# Mutations in a minibinder against the nitrate reductase chaperone NapD

The binder covered a β-sheet face of NapD, a bacterial chaperone of periplasmic nitrate reductase. Small and hydrophobic residues formed the middle of this surface, and charged side chains, mostly acidic, lined its edges.

Target sequence: MIVSGVVIETLPGSADVVAARLRAVAQIAVEGSDGDCRLAAIWEGESGEALERFAEDLLAGDEQILGVFPVYVGEDEE

Starting binder, a 91-residue miniprotein: QTYELRLTLEADIEELRSSGRVAKEQVEVELPDGSPAFIIPVIIGRKKGSFEAFAFVFPKNGPADVSTEARIRRVSPDRVRADFTVTIEVQ

Predicted complex (target, then binder):
């Protein structure tokens, strides 16, 4: 299991709208934003591969999301 | 140009081990050159009882390299404190 801090980059001006939509997504919690195009979020899941798949699904399903960038990854397996 | 910032965040251990498990602040700072940066320090409680800390850093002017270090310590039976050092290297 891992926890990751991710930056979600959105279209300009779309951060709040994207954050509102992400409230319905169970694996991720938005913790803050710059109010314009960047969200700070915490993701939890099984692995880095699961995070990659989650990011790909977000990008495919939301045209206002430009990218998902992990900036912190914590593993508690050893 | 390299800037170093120091930030602190304290949190209740009970809050970090119950629902949410996250403590955070949202801070806008002015770097020594006058440019702004938006910072979100975070403490996360793990279910095994350990704590982790990191910070999101959003410099508003231009591309920048960011690194963060955090040290967490228990400051009382009920509370932890994370001390963050944030380094921002602006091109």
């Amino acid at each position: 299991m891992i926890v990751s801090g991710v930056v979600i980059e959105t279209l300009p001006g779309s951060a709040d709208v994207v954050a509102a939509r992400l409230r319905a997504v169970a694996q991720i919690a938005v913790e803050g934003s710059d109010g314009d195009c960047r969200l700070a979020a915490i993701w939890e899941g099984e692995s880095g591969e699961a995070l990659e798949r989650f990011a790909e699904d977000l990008l495919a399903g939301d045209e206002q999301i430009l990218g998902v960038f992990p900036v912190y990854v914590g593993e508690d397996e050893e | 140009q390299t800037y170093e910032l120091r930030l602190t965040l304290e949190a209740d251990i009970e809050e970090l081990r119950s629902s949410g498990r996250v403590a955070k602040e949202q801070v806008e700072v002015e770097l020594p050159d006058g440019s702004p940066a938006f910072i979100i320090p975070v403490i996360i409680g793990r279910k095994k009882g350990s704590f982790e800390a990191f910070a999101f850093v959003f410099p508003k002017n231009g591309p920048a390299d960011v690194s963060t270090e955090a040290r967490i310590r228990r400051v009382s039976p009920d509370r932890v404190r994370a001390d963050f050092t944030v380094t921002i290297e602006v091109q």

None of these binders was made or assayed, and all structures and binding effects are computed predictions. Each design was built from, and compared with, the best one so far, called the working design. Mutated positions always belong to the binder.

## Q26→A/D78→N

Binder Q26, on the second strand, grazed target E31, G32 and S33, while loop residue D78 had no stable contact. The pair was predicted to be roughly binding-neutral and was not kept. A26 only brushed target S33, N78 made no lasting contact, and the salt bridge to target E31 passed from binder K24 to R21. Both positions appeared peripheral.

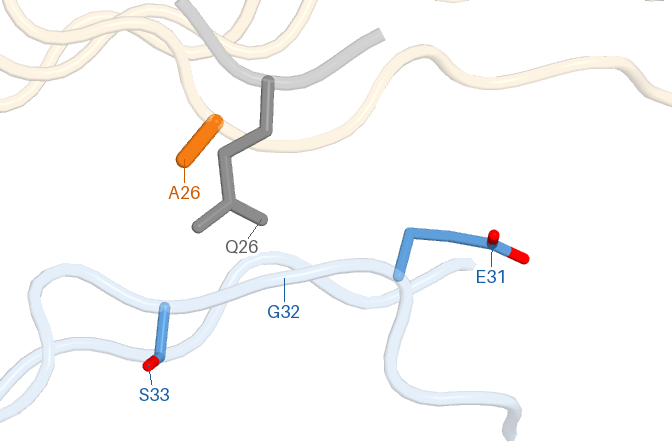
Q26→A beside target E31, G32 and S33, with the old side chain in gray, the new one in orange and target residues in blue. In every panel, a dashed line is a polar contact in that particular model; the discussion ignores those that don't recur across predictions.

## F56→E/P59→L

Binder F56, on the fourth strand, covered target G5, V6, V7, A40, A41 and V71, and the backbone of P59 hydrogen-bonded to target R38. Compared with the working design, the mutations produced looser predicted binding. L59 preserved the backbone bond, but E56 reached only target G5, A40 and V71. A charge on this nonpolar patch was the likelier cause, although the mutations were not separated.

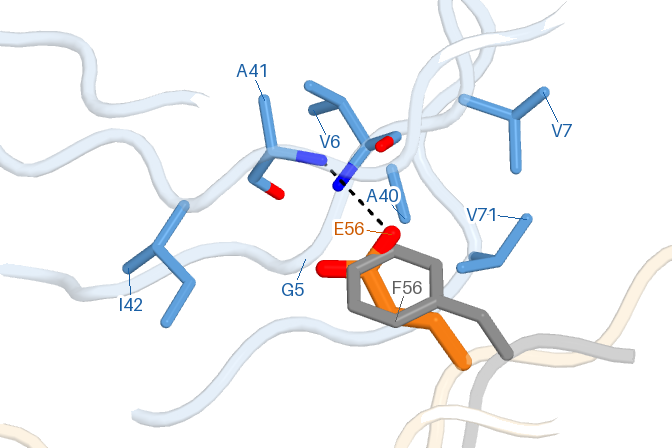
F56→E among target G5, V6, V7, A40, A41, I42 and V71.

## F56→L/K60→D

Binder F56 spanned the same nonpolar patch, and loop residue K60 lightly touched target R38. This variant was predicted to lose affinity. D60 gained a backbone hydrogen bond to target R38, but L56 retained only G5 and A40. Leucine, though hydrophobic, probably covered too little of the surface.

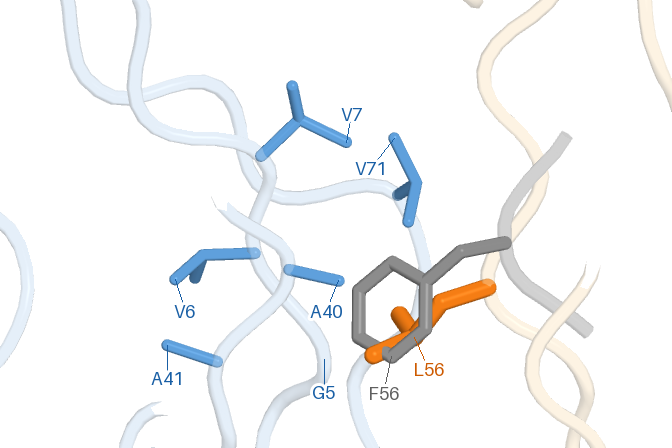
F56→L with target G5, V6, V7, A40, A41 and V71.

## F56→L/F58→H

Beside F56 on its nonpolar patch, binder F58 lay against target V7, R38 and A40. With both rings replaced, the modelled interface became much weaker. L56 again reached only target G5 and A40, and H58 lost A40, which binder I40 now touched. The drop exceeded that of the previous leucine variant, suggesting that the smaller, polar histidine added a cost.

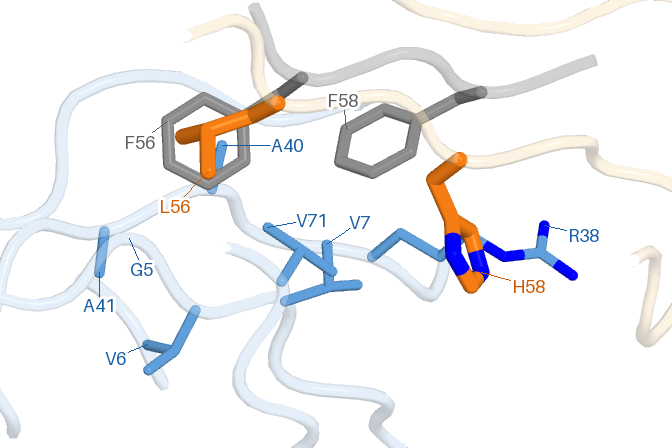
F56→L/F58→H with target G5, V6, V7, R38, A40, A41 and V71.

## A53→L

Binder A53, on the fourth strand, made only glancing contact with target Y72. Modelled in complex, the variant seemed no different as a binder and was set aside. L53 touched Y72 just as lightly, probably because strand side chains alternate and this one pointed away from the target.

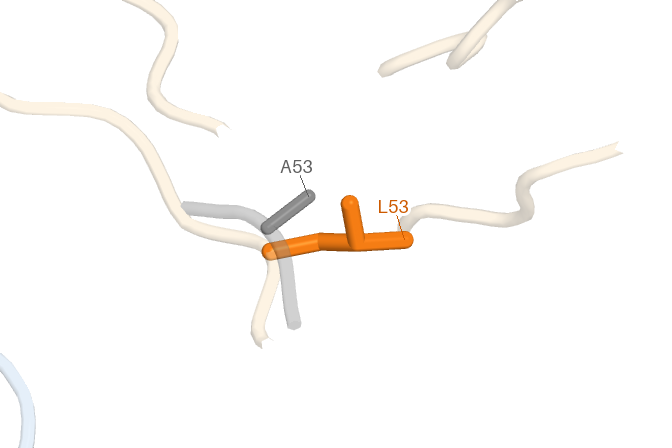
A53→L, with no target residue close enough to be drawn.

## K24→R

Binder K24 rested against target E31, forming a salt bridge to its side chain and a hydrogen bond to its backbone. The mutation was predicted to leave binding about the same, and lysine was retained. R24 reproduced these interactions, so either basic residue appeared to serve.

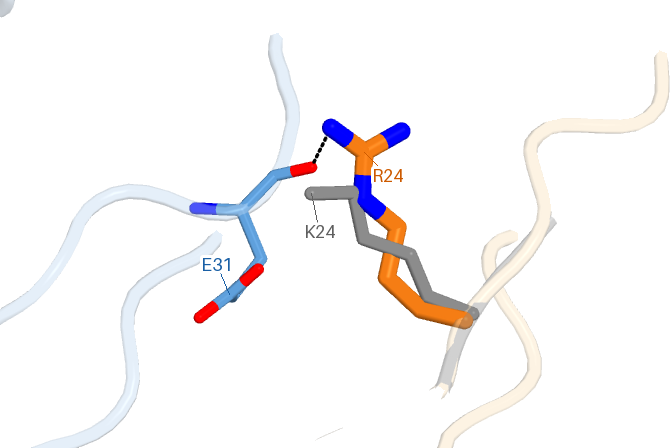
K24→R next to target E31.

## Q26→S/F58→Y

Binder Q26 skimmed target E31 to S33, and F58 contacted V7, R38 and A40. Relative to the working design, the pair gave far looser computed binding. S26 had no stable contact, and Y58 lost target A40. The binder also lost the K24 salt bridge and the P59 backbone bond. Since an earlier design had tolerated alanine at 26, the added hydroxyl at 58 was the stronger suspect.

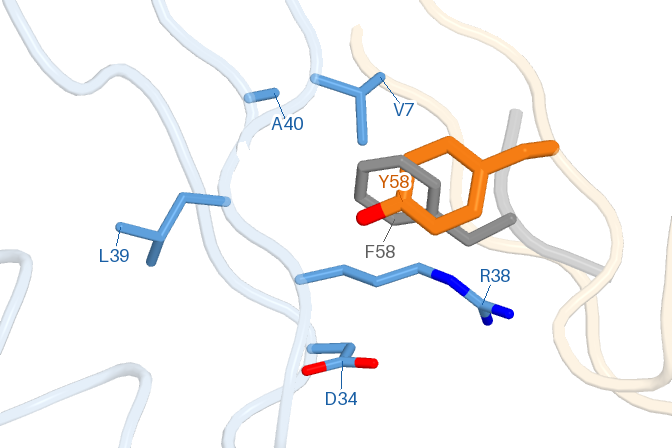
F58→Y with target V7, D34, R38, L39 and A40.

## P36→R/K47→R

Neither binder P36, on the third strand, nor K47, in a loop, had a lasting contact with the target. The variant was predicted to gain affinity and became the working design. R36 still made no stable contact, whereas R47 formed a salt bridge with target E44. Arginine's broad charged group plausibly suited this acidic edge, though neither mutation was tried alone.

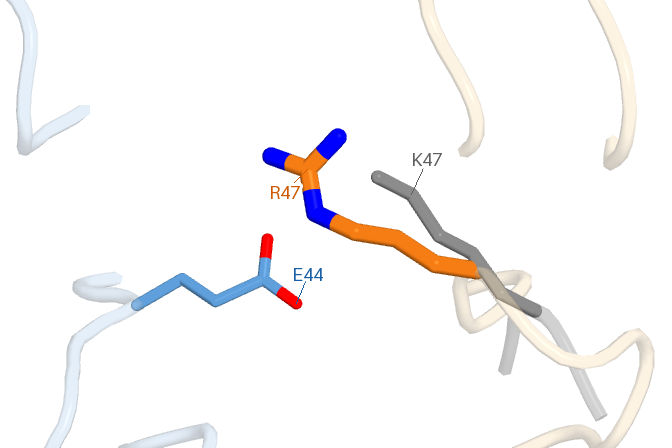
K47→R near target E44.

## F56→V

In the new working design, binder F56 contacted target G5, V6, A40, A41 and V71. Under this mutation, the predicted interface became far weaker. V56 touched only target A40, and binder R46 lost target V3. Glycine and alanine leave a shallow hollow in a sheet, which valine was probably too short to fill.

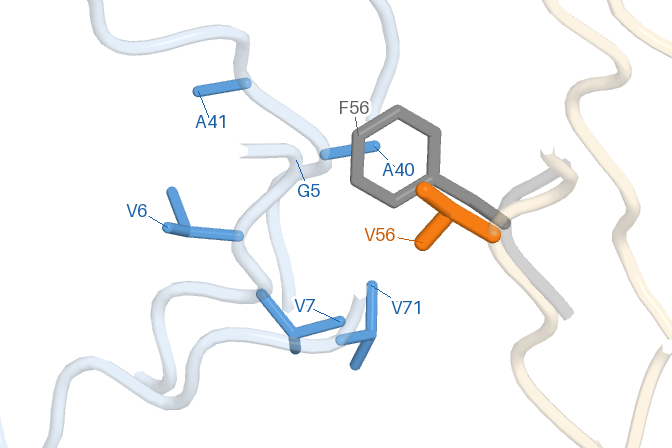
F56→V opposite target G5, V6, V7, A40, A41 and V71.

## R21→M/F54→Y

Binder R21 formed a salt bridge with target E44, and F54 sat against G5, I42 and Y72. The modelled variant appeared to be a much weaker binder. M21 made no stable contact, and Y54 exchanged target G5 and I42 for V71 while keeping Y72. Binder V22 also lost target I42, and F56 gained I42 but lost V6. The missing charge, the disturbed packing or both could have been responsible.

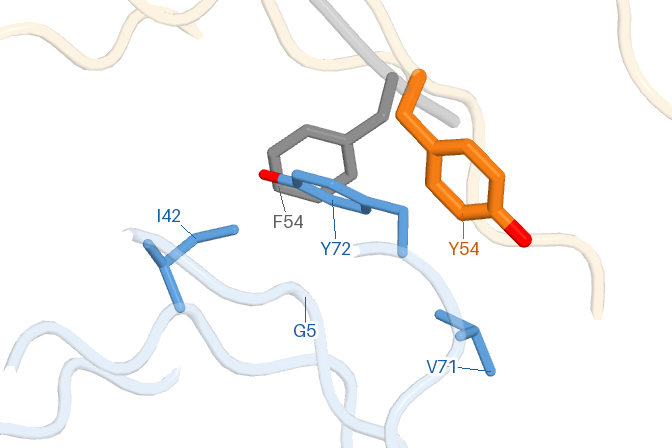
F54→Y with target G5, I42, V71 and Y72.

## F58→Y

Binder F58 lay on target V7, R38 and A40. Tyrosine alone was predicted to hinder binding. Y58 kept these neighbours and hydrogen-bonded to the backbone of target L39 and A40, and binder Q26 and R46 also gained hydrogen bonds. However, the bond from binder P59 to target R38 disappeared, along with some peripheral packing. The new bonds may not have repaid the cost of burying a hydroxyl.

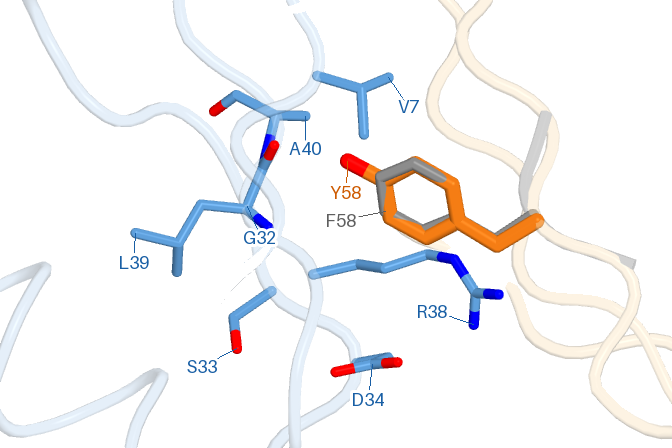
F58→Y among target V7, G32, S33, D34, R38, L39 and A40.

## R46→L

Binder R46, on the third strand, touched target V3 and D76 and formed salt bridges with E44 and D76. Compared with the working design, leucine produced tighter predicted binding and was carried forward. L46 retained only nonpolar contact with target D76, but binder R47 now lay against D76 and bonded to it through the backbone. Binder Q26 also gained a hydrogen bond to target S33. Removing one of two adjacent arginines may have let the other settle, although the contacts did not fully explain the result.

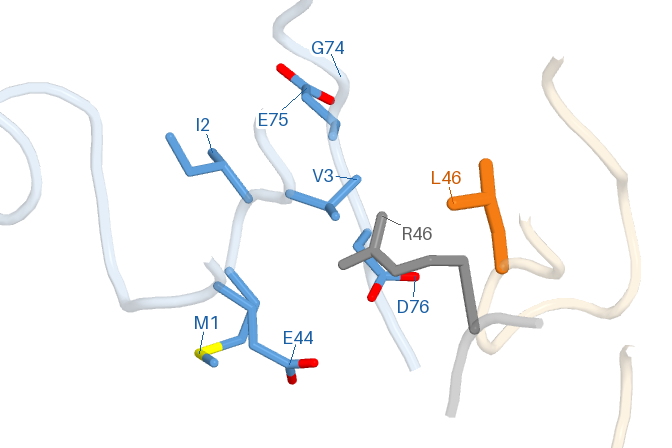
R46→L with target M1, V3, E44, G74, E75 and D76.

## V42→L/F58→Y

Binder V42 just reached target I42, while F58 now contacted V7, D34, R38, L39 and A40. The variant was predicted to lose affinity. L42 fitted against target E31 and I42, and Y58 again bonded to the L39 and A40 backbone. However, Y58 no longer touched target D34, and binder F56 lost V7. The result matched that of tyrosine alone, leaving the effect of L42 unresolved.

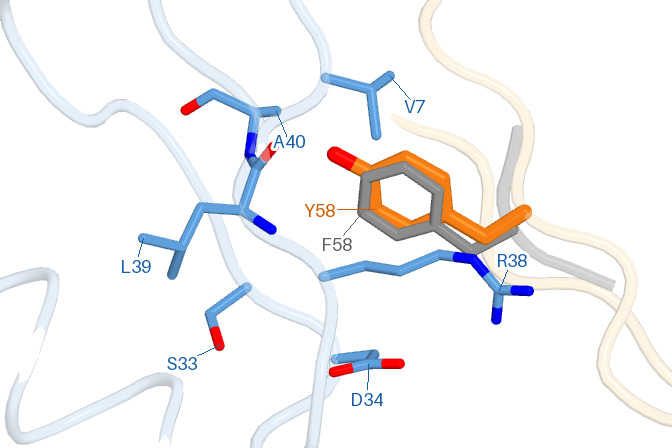
F58→Y with target V7, S33, D34, R38, L39 and A40.

## E52→M/F56→Y

Binder E52 leaned on target Y72, and F56 covered G5, V6, V7, A40 and V71. The modelled interface became neither stronger nor weaker, and the pair was not adopted. M52 touched target V3, Y72 and G74, and Y56 kept the ring's contacts while hydrogen-bonding to the A41 backbone. Binder F54 lost target I42. Position 56 thus seemed to tolerate tyrosine, probably because the ring was preserved.

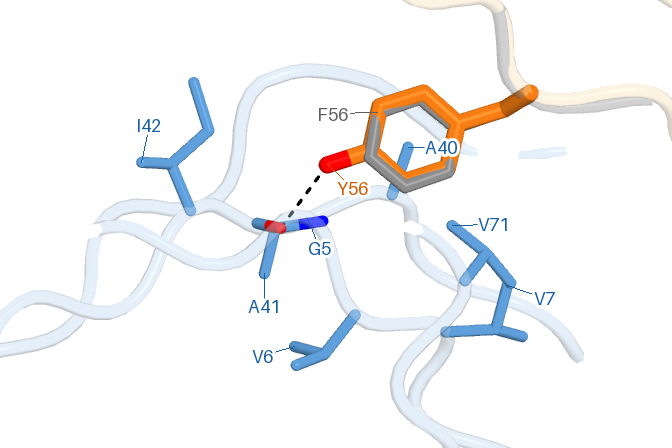
F56→Y with target G5, V6, V7, A40, A41, I42 and V71.

## F56→I

Binder F56 again started on target G5, V6, V7, A40 and V71. In the model, the isoleucine variant appeared to be a weaker binder. I56 lost target V6 and V7, and a new hydrogen bond from binder E52 to target Y72 did not compensate. Like leucine and valine, isoleucine apparently lacked the breadth of an aromatic ring.

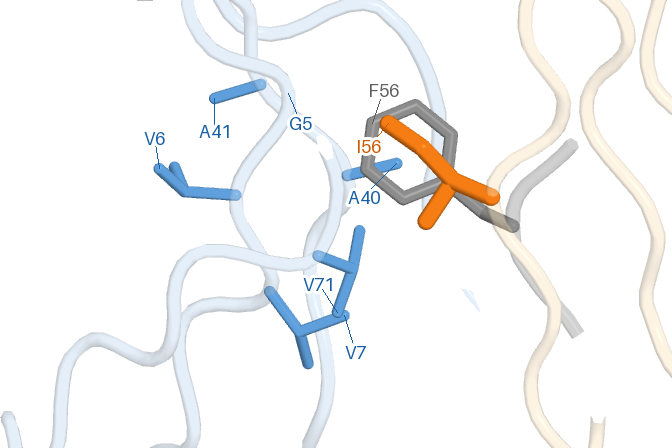
F56→I facing target G5, V6, V7, A40, A41 and V71.

## V22→F/E52→I

Binder V22 nestled against target I42, and E52 against Y72. Together, the mutations were predicted to hinder binding. F22 contacted target E31 instead of I42, while I52 stayed on Y72 but could not hydrogen-bond to it. The ring at 22 may have been too bulky for the valine site, though either mutation could have contributed.

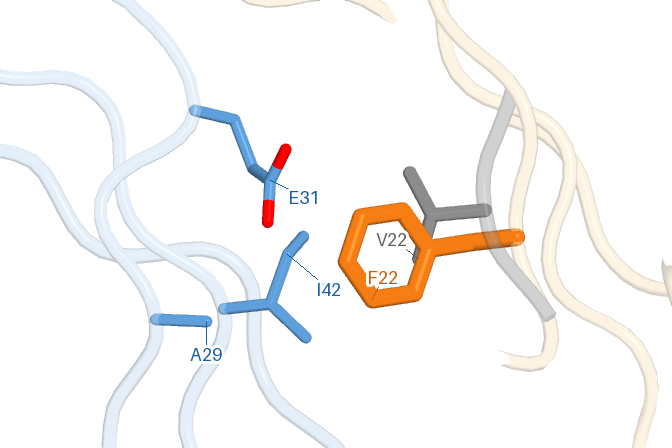
V22→F with target A29, E31 and I42.

## E52→D/F56→Y

Binder E52 touched target Y72 without a hydrogen bond, and F56 occupied the patch from G5 to V7, A40 and V71. Against the working design, this pair gave tighter predicted binding and was kept. D52 both touched and hydrogen-bonded to target Y72, and Y56 again added a bond to the A41 backbone. The neutral E52→M/F56→Y design differed only at 52, so aspartate was favored over methionine there, probably because its short side chain placed a carboxylate at the Y72 hydroxyl. The contribution of Y56 itself was not isolated.

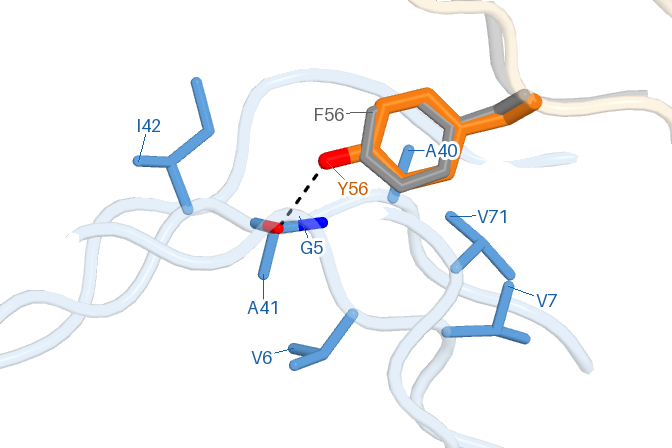
F56→Y beside target G5, V6, V7, A40, A41, I42 and V71.

## The final design and the preferences of NapD

The best design carried P36→R/R46→L/K47→R/E52→D/F56→Y. Its predicted binding was far better than that of the starting binder, and its interface was modelled with confidence.

Final sequence: QTYELRLTLEADIEELRSSGRVAKEQVEVELPDGSRAFIIPVIIGLRKGSFDAFAYVFPKNGPADVSTEARIRRVSPDRVRADFTVTIEVQ

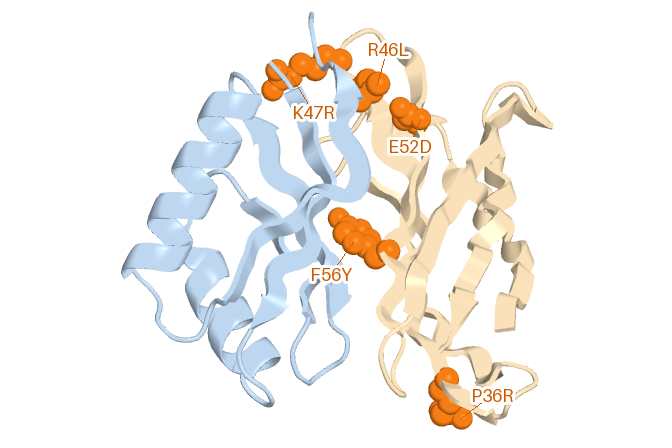
The whole final complex, with the target in pale blue, the binder in pale orange and side chains that differ from the start as orange spheres.

The predictions favored a row of aromatic rings at binder positions 54, 56 and 58, laid across the target's G5, V7, A40, I42 and V71. Position 56 needed phenylalanine or tyrosine, while 58 did best with phenylalanine. Phenylalanine also remained the safer choice at 54, although its replacement was never examined alone. Binder V22 and I44 extended this hydrophobic centre over target I42.

Around it, the models favored lysine or arginine at 24 for target E31, aspartate at 52 for target Y72, and a backbone hydrogen bond from 59 to target R38. At the acidic edge, they preferred leucine at 46 beside arginine at 47, which finally formed salt bridges with target E44, D76 and E78.

The predictions argued against aliphatic or acidic residues at 56 and tyrosine at 58 and, less certainly, against histidine at 58 and a bulky ring at 22. Extra hydrogen bonds or salt bridges did not reliably improve predicted binding, so they were no substitute for keeping the central rings well seated.